The target was the copper chaperone CopZ from Bacteroidota.

Target sequence: MYADTKQILIFKTNIRTPKDHHAVKNSLDTHQQISQWNIDMQDVDCVLRIESYQVKTHEIIALINSQGYQCSELE

Starting antibody Fv, with heavy chain (HC) and light chain (LC) each numbered sequentially: VH: EVQLVQSGAEVKKPGESLKISCKGSGYNVKHIRIGWVRQMPGKGLEWMGIIDLFTSRTRYSPSFQGQVTISADKSITTAYLQWSSLKASDTAMYYCARSDFMEAIKSLDLWGQGTLVTVSS VL: DIVMTQTPLSSPVTLGQPASISCRSSQSLLDYDGKNKLSWLQQRPGQPPRLLIYEASNRASGVPDRFSGSGAGTDFTLKISRVEAEDVGVYYCMQSVWYPRTFGGGTKVEIK

Modelled complex:
Amino acid sequence: MYADTKQILIFKTNIRTPKDHHAVKNSLDTHQQISQWNIDMQDVDCVLRIESYQVKTHEIIALINSQGYQCSELE
Amino acid sequence: EVQLVQSGAEVKKPGESLKISCKGSGYNVKHIRIGWVRQMPGKGLEWMGIIDLFTSRTRYSPSFQGQVTISADKSITTAYLQWSSLKASDTAMYYCARSDFMEAIKSLDLWGQGTLVTVSS
Amino acid sequence: DIVMTQTPLSSPVTLGQPASISCRSSQSLLDYDGKNKLSWLQQRPGQPPRLLIYEASNRASGVPDRFSGSGAGTDFTLKISRVEAEDVGVYYCMQSVWYPRTFGGGTKVEIK
């Protein structure tokens, strides 16, 4: 059965400007397993938060890297 | 059930230290920020600063930078506002309020009951 | 800092009549997501503030439909279509585009 517990994944990135945000927006918006996401571009680590049921951290890292941005798990 | 509960009223003298608290319940700390708002007697609202409970990072209004310390204990979902040396001009009501980063569009959507701080000789 | 200017400072109103409150920001509140990050708060006497309106025009949960918000960019309005006794209090606009968050100076609504 499908798990109904959502998880929050948190990443450090270099997605720093509205232009950078736009560059990743389509990939994140169209991902079928991401329910919500947000980037705090005013944080020194440009923190990306992903809400999902079953997405793995390595999938998000690969997705963000494929757009030309750095992404690593935050603690 | 989601709520913010603040510590009780304080009566202090100038020069004393003080730490007041704002405890949240019913939250995932990973997407909670707690802001502090001052309201001097008969005056409007002043945004003091905010803390992200997960990263422990703070931002202060320039007017309050260096005047207070905002901190948190994420293990008990609690934010703190503290003074090292109170002044009579610190007499005010202090509110905490939630800003959920996933709900950033509804910033300050939940408020604590307020903590009255009175500083007089 | 984004400066928020509210008018009027005081709005005495006859019970059952409309009230209108203006908020002007020193910079556009239109965020990169196409939303105006302007909120309205209500503070009844002796109570903490409460969110009424978010994103310029959306009513928060439990807010009666006599409250409506409008505007975009730098100019925003809160309207109360028929003021009731429970609407007495001070109303604040607030922007949430940048840090520091900033409030308007408040508008006192009272029954005359």
């Amino acid at each position: 059965m499908y798990a109904d517990t959502k998880q929050i994944l948190i990443f450090k990135t270099n997605i720093r400007t509205p232009k950078d945000h736009h560059a990743v927006k389509n990939s994140l918006d169209t991902h079928q397993q991401i329910s919500q996401w947000n980037i705090d571009m005013q944080d020194v680590d440009c923190v990306l938060r992903i809400e999902s049921y079953q997405v793995k951290t390595h999938e998000i890292i690969a997705l963000i890297n494929s757009q030309g941005y750095q992404c690593s798990e935050l603690e | 059930e989601v709520q913010l509960v603040q510590s009780g009223a304080e009566v202090k003298k100038p020069g004393e230290s003080l730490k007041i608290s704002c405890k949240g319940s019913g939250y995932n700390v990973k997407h909670i920020r707690i802001g502090w708002v001052r309201q001097m007697p008969g005056k409007g609202l002043e945004w003091m600063g905010i803390i992200d409970l997960f990263t422990s990072r703070t931002r202060y209004s320039p007017s309050f930078q260096g005047q207070v310390t905002i901190s948190a204990d994420k293990s008990i979902t609690t934010a703190y506002l503290q003074w090292s040396s109170l002044k009579a001009s610190d007499t005010a009501m202090y509110y905490c309020a939630r800003s959920d980063f996933m709900e950033a569009i509804k910033s300050l959507d939940l408020w604590g009951q307020g903590t009255l701080v009175t500083v007089s000789s | 800092d984004i400066v928020m200017t509210q008018t009027p400072l005081s709005s005495p109103v006859t019970l059952g009549q409309p009230a209108s409150i203006s908020c002007r920001s020193s910079q556009s509140l239109l965020d990169y997501d196409g939303k105006n990050k302007l909120s309205w708060l209500q503070q009844r006497p002796g109570q903490p503030p409460r969110l009424l309106i978010y994103e310029a025009s959306n009513r928060a949960s439990g807010v009666p439909d006599r409250f409506s918000g409008s505007g975009a960019g730098t100019d925003f309005t809160l309207k109360i279509s028929r003021v009731e006794a429970e609407d007495v209090g001070v109303y604040y606009c607030m922007q949430s585009v940048w840090y520091p968050r900033t409030f308007g100076g408040g508008t006192k609504v009272e029954i005359k």

Every structure and binding outcome here was computed, and none was measured.

Trial 1 made HC D52T + HC F101W + LC R101Y, and predicted affinity fell below that of the starting design, which remained the incumbent. HC D52 in CDR-H2 had formed a salt bridge with target R49, HC F101 in CDR-H3 had rested against target N38 and R49, and LC R101 had made no stable contact. The variant could not be placed reliably on the target. Losing the salt bridge was a plausible cause, but no replacement was tested alone.

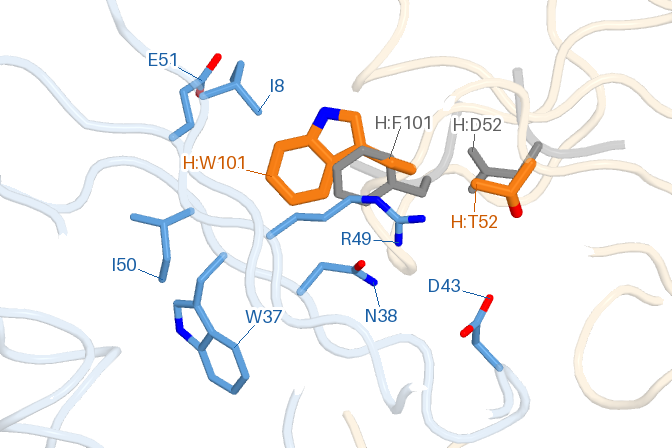
HC F101W and HC D52T near target N38, D43 and R49, with old side chains gray, new ones orange and target residues blue. In every panel, a dashed line is a polar contact in that particular model; only those that persist from model to model count as bonds in the text.

In trial 2, HC H31R + HC F101W + HC A104F left predicted affinity about level and was not kept. In CDR-H1, HC R31 traded the histidine's packing against target I8 for a salt bridge with target E51. HC W101 retained target N38 and R49 and also reached D40, while HC position 104 stayed uninvolved. HC R59 and LC W98 stopped packing against target Q42, so gains and losses may have cancelled.

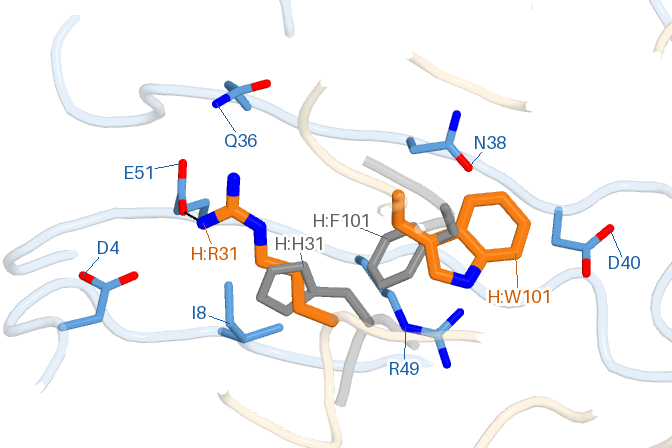
HC F101W and HC H31R among target I8, N38, D40, R49 and E51.

HC M102Y, in trial 3, was predicted to be harmful. The CDR-H3 methionine had lain against target strand residues Q36, W37 and R49, and with tyrosine no dependable binding mode emerged. A flexible side chain probably fitted this surface better than a rigid, bulky ring.

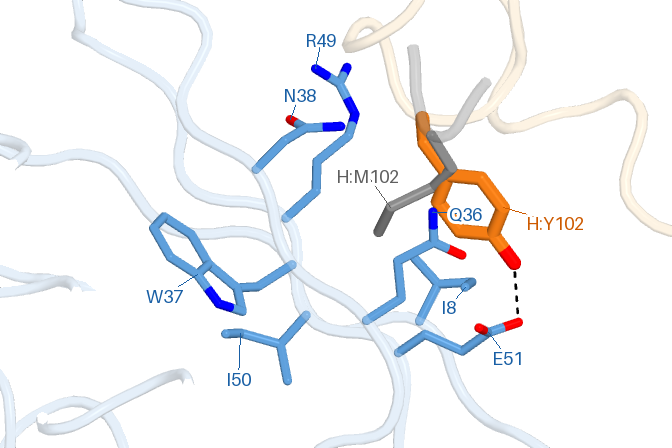
HC M102Y beside target Q36, W37 and R49.

Trial 4 tested HC R33K in CDR-H1, which was predicted to be harmless but was not adopted. The arginine had sat near another positive charge, target R49, whereas lysine formed a salt bridge with target D40. HC R59 meanwhile lost its packing against target Q42, perhaps offsetting the better charge pairing.

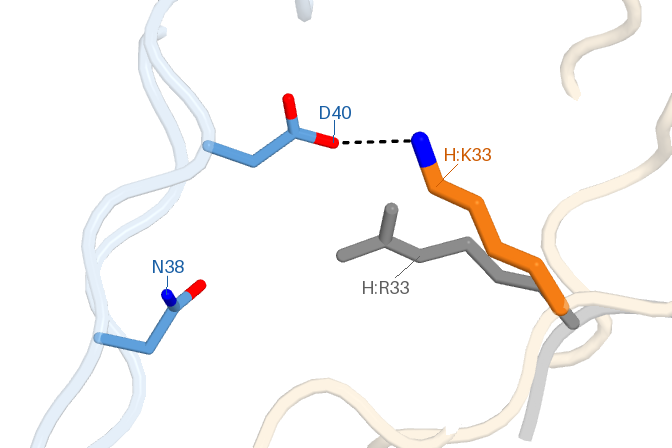
HC R33K near target N38 and D40.

With HC K30N + HC F101G + HC M102T in trial 5, predicted affinity fell sharply. HC K30 in CDR-H1 had packed against target I8 and I10, hydrogen bonded to the I8 backbone, and used its own backbone to bond with target R49. HC F101 and M102 had together covered target Q36, W37, N38 and R49. The variant had no reliable placement. Shortening all three side chains probably removed much of the packing on the strands, though their separate effects were unresolved.

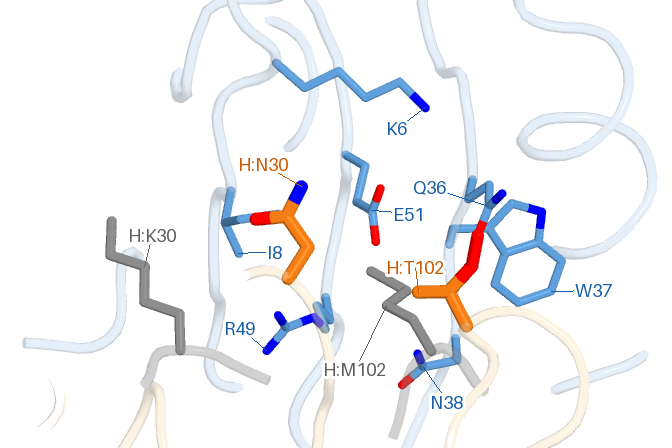
HC M102T and HC K30N with target I8, Q36, W37 and R49.

Trial 6, HC T55I in CDR-H2, left predicted affinity essentially unchanged, and the incumbent stayed. Threonine had only grazed target D43, R49 and L74. Isoleucine settled against target L74, and the LC V97 backbone gained a hydrogen bond to target Q42, but these extra contacts brought no clear benefit.

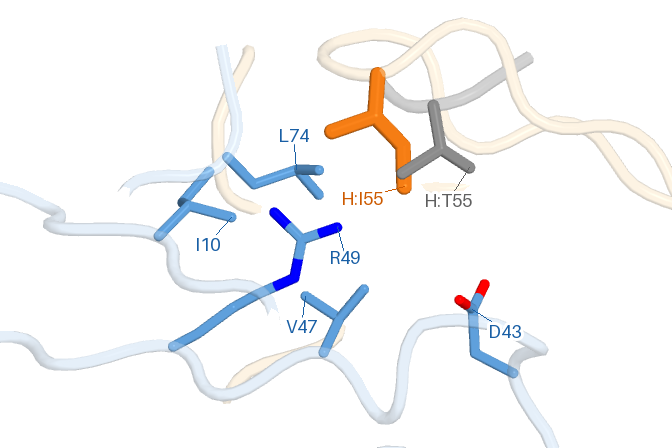
HC T55I near target D43, R49 and L74.

HC R33I, in trial 7, was about equal to the incumbent by the score and was set aside. Isoleucine removed the positive charge near target R49 and made no lasting contact of its own. With arginine, lysine and isoleucine faring alike, this position appeared tolerant.

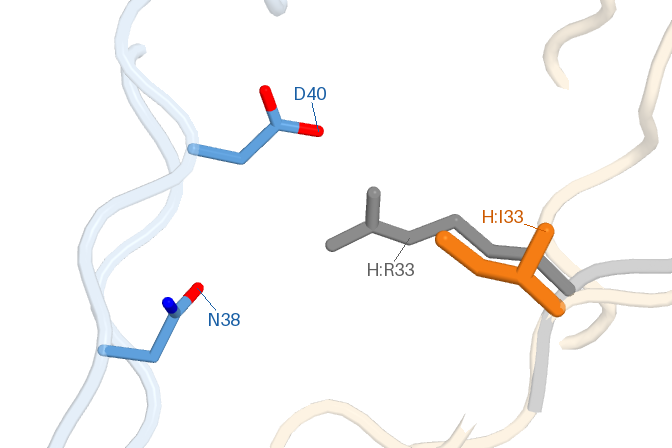
HC R33I beside target N38 and D40.

Predicted affinity was lower with HC F54E in trial 8. The CDR-H2 phenylalanine had leaned on target I10, and the glutamate variant yielded no trustworthy model of the complex. A carboxylate is costly to shield from water and was probably a poor partner for that hydrophobic side chain.

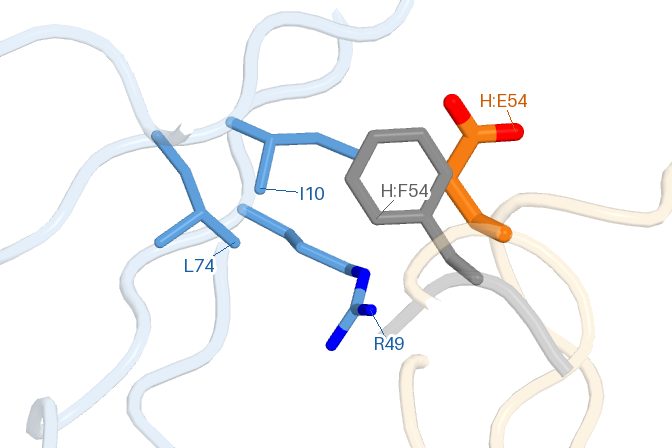
HC F54E with target I10, R49 and L74.

Trial 9 introduced HC R57H in CDR-H2, and predicted affinity rose, making this variant the incumbent. Arginine had packed against target loop residues D43 and V44 and formed salt bridges with D43 and D45. Histidine lay against all three and hydrogen bonded to target D43. Elsewhere, HC R33 no longer sat close to target R49, but HC D52 approached the like charge of target D43, and HC R59 and LC W98 lost their packing against target Q42. A snug fit on the loop may have compensated for the salt bridges, although the mixed changes left the cause uncertain.

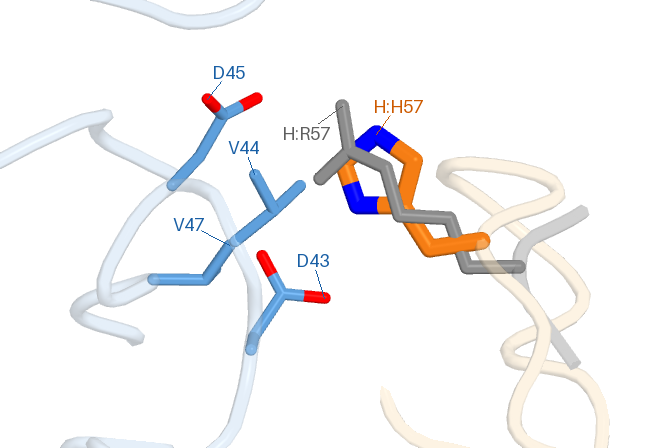
HC R57H at target D43, V44 and D45.

In trial 10, HC K30D was far inferior by the score. Aspartate still touched target I8 and kept the backbone hydrogen bond to target R49, but lost both the bond to the I8 backbone and the contact with target I10. A new hydrogen bond from HC H57 to target D45 and fewer like charges around HC D52 did not compensate. Lysine's long hydrocarbon stem and hydrogen-donating tip both seemed to matter.

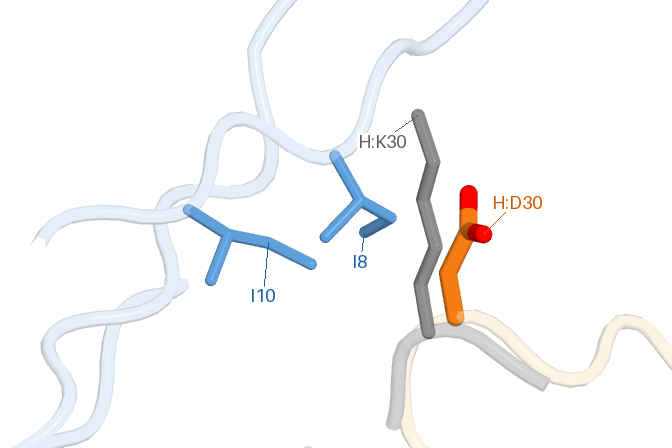
HC K30D beside target I8 and I10.

HC T55E followed in trial 11, and predicted affinity fell. Where threonine had brushed target D43, V47, R49 and L74, glutamate lay near the negative charge of target D45, and the binder sat differently on the target. Since isoleucine had been tolerated here, repulsion from the acidic loop was a reasonable explanation.

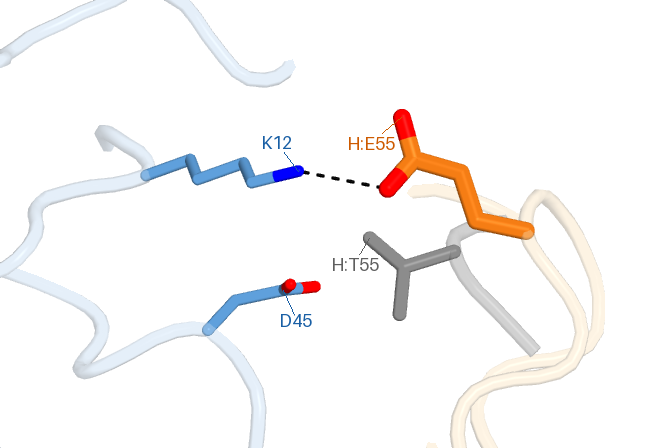
HC T55E near target K12 and D45, with the old binder laid onto the new pose.

Trial 12 combined HC K30G + HC H57V + LC V97Q, and predicted affinity was much lower. HC K30 had engaged target I8, I10 and R49, HC H57 had held target D43 through D45, and the backbone of LC V97 in CDR-L3 had bonded to target Q42. No convincing arrangement was found for the variant. Trial 10 made the lost lysine a likely contributor, without clearing the other replacements.

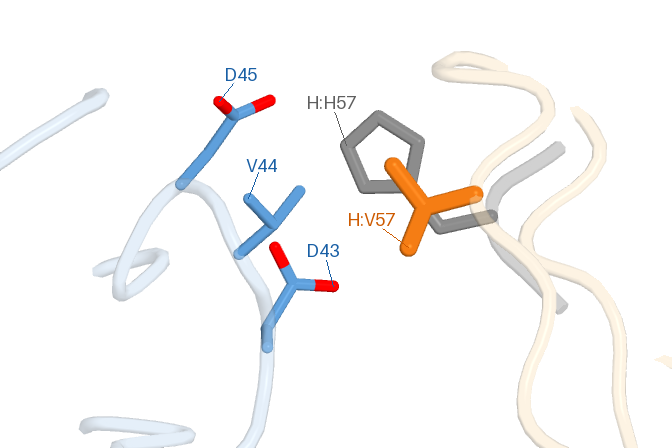
HC H57V at target D43, V44 and D45.

HC F54V, in trial 13, was predicted to be harmful. Phenylalanine had contacted target I10 and E75 in the incumbent, while valine reached only I10. HC K30 also lost its hydrogen bond to the target I8 backbone, although HC H57 gained one to target D45. Together with trial 8, this suggested that the position needed size as well as hydrophobicity.

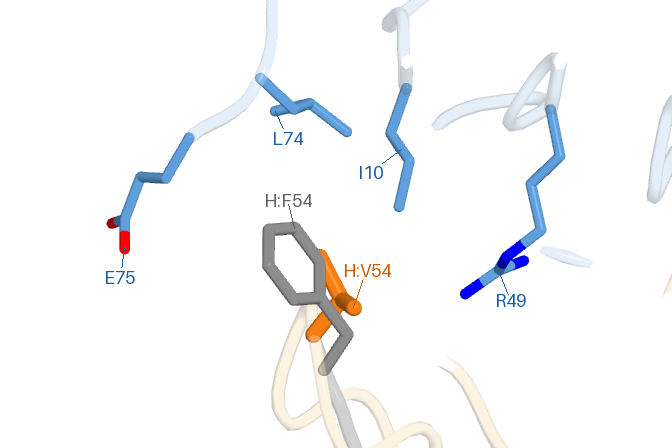
HC F54V among target I10, R49, L74 and E75.

Trial 14, HC H31L + HC H57R + LC W98Q, was superior by the score and became the incumbent. HC L31 packed against target I8 as histidine had, the restored HC R57 regained its salt bridges with target D43 and D45, and LC position 98 had no persistent contact before or after. The HC F101 backbone gained a hydrogen bond to target N38, while HC R33 lost a salt bridge it had been making with target D40. Leucine may have suited the nonpolar target I8 better, but the gain could be assigned only to the combination.

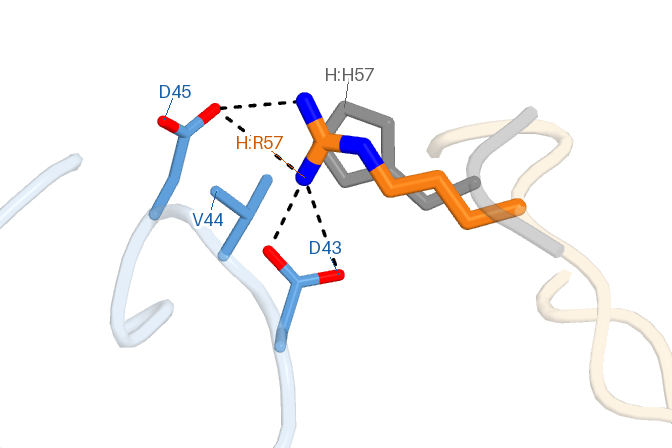
HC H57R at target D43, V44 and D45.

In trial 15, HC I105G in CDR-H3 was predicted to be helpful and was carried forward. Neither residue made a stable contact with the target, so the contacts did not explain the result. Glycine might have let the loop adopt a more favorable shape.

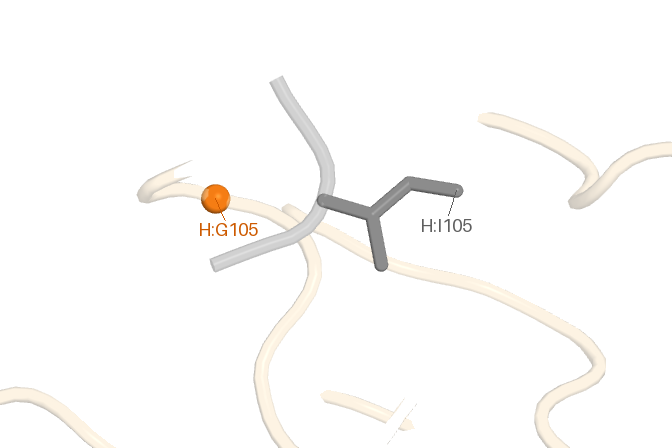
HC I105G, with the old binder laid onto the new pose and no target residue close enough to draw.

Trial 16 tested LC Y99L in CDR-L3, and predicted affinity held about steady, so the incumbent stood. Tyrosine had rested against target Q42, which leucine only skimmed. That packing apparently contributed little.

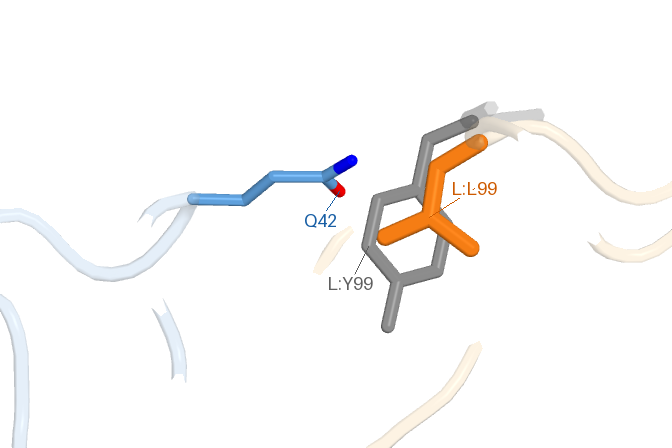
LC Y99L beside target Q42.

The best design overall came from trial 15 and differed from the start by HC H31L + HC I105G + LC W98Q, HC position 57 having returned to arginine. Its predicted affinity was far higher than the starting design's, and its interface was modelled with confidence.

Final sequence: VH: EVQLVQSGAEVKKPGESLKISCKGSGYNVKLIRIGWVRQMPGKGLEWMGIIDLFTSRTRYSPSFQGQVTISADKSITTAYLQWSSLKASDTAMYYCARSDFMEAGKSLDLWGQGTLVTVSS VL: DIVMTQTPLSSPVTLGQPASISCRSSQSLLDYDGKNKLSWLQQRPGQPPRLLIYEASNRASGVPDRFSGSGAGTDFTLKISRVEAEDVGVYYCMQSVQYPRTFGGGTKVEIK

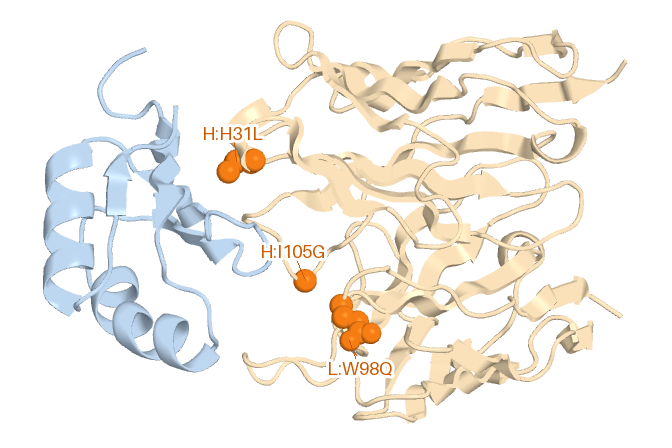
The whole final complex, with the target pale blue, the binder pale orange and side chains that differ from the start as orange spheres.

Against CopZ, the predictions favored a binder that covered the target's strands with substantial, largely nonpolar side chains. Target I8 and I10 were best served by a long hydrogen bond donor, HC K30, and a large aromatic ring, HC F54, with HC L31 alongside, though the leucine was never tested alone. Flexible HC M102 and aromatic HC F101 covered target Q36 through N38 and R49, and HC D52 paired with that arginine. The acidic target loop from D43 to D45 accepted histidine or arginine at HC position 57. LC Y32 added packing against target P18, H21 and M41, and away from the contacts, glycine was preferred to isoleucine at HC position 105.

HC position 33 and LC position 99 tolerated the replacements tried. The predictions argued against shortening HC K30, shrinking HC F54, putting tyrosine at HC position 102, and placing an acidic side chain at HC position 30, 54 or 55.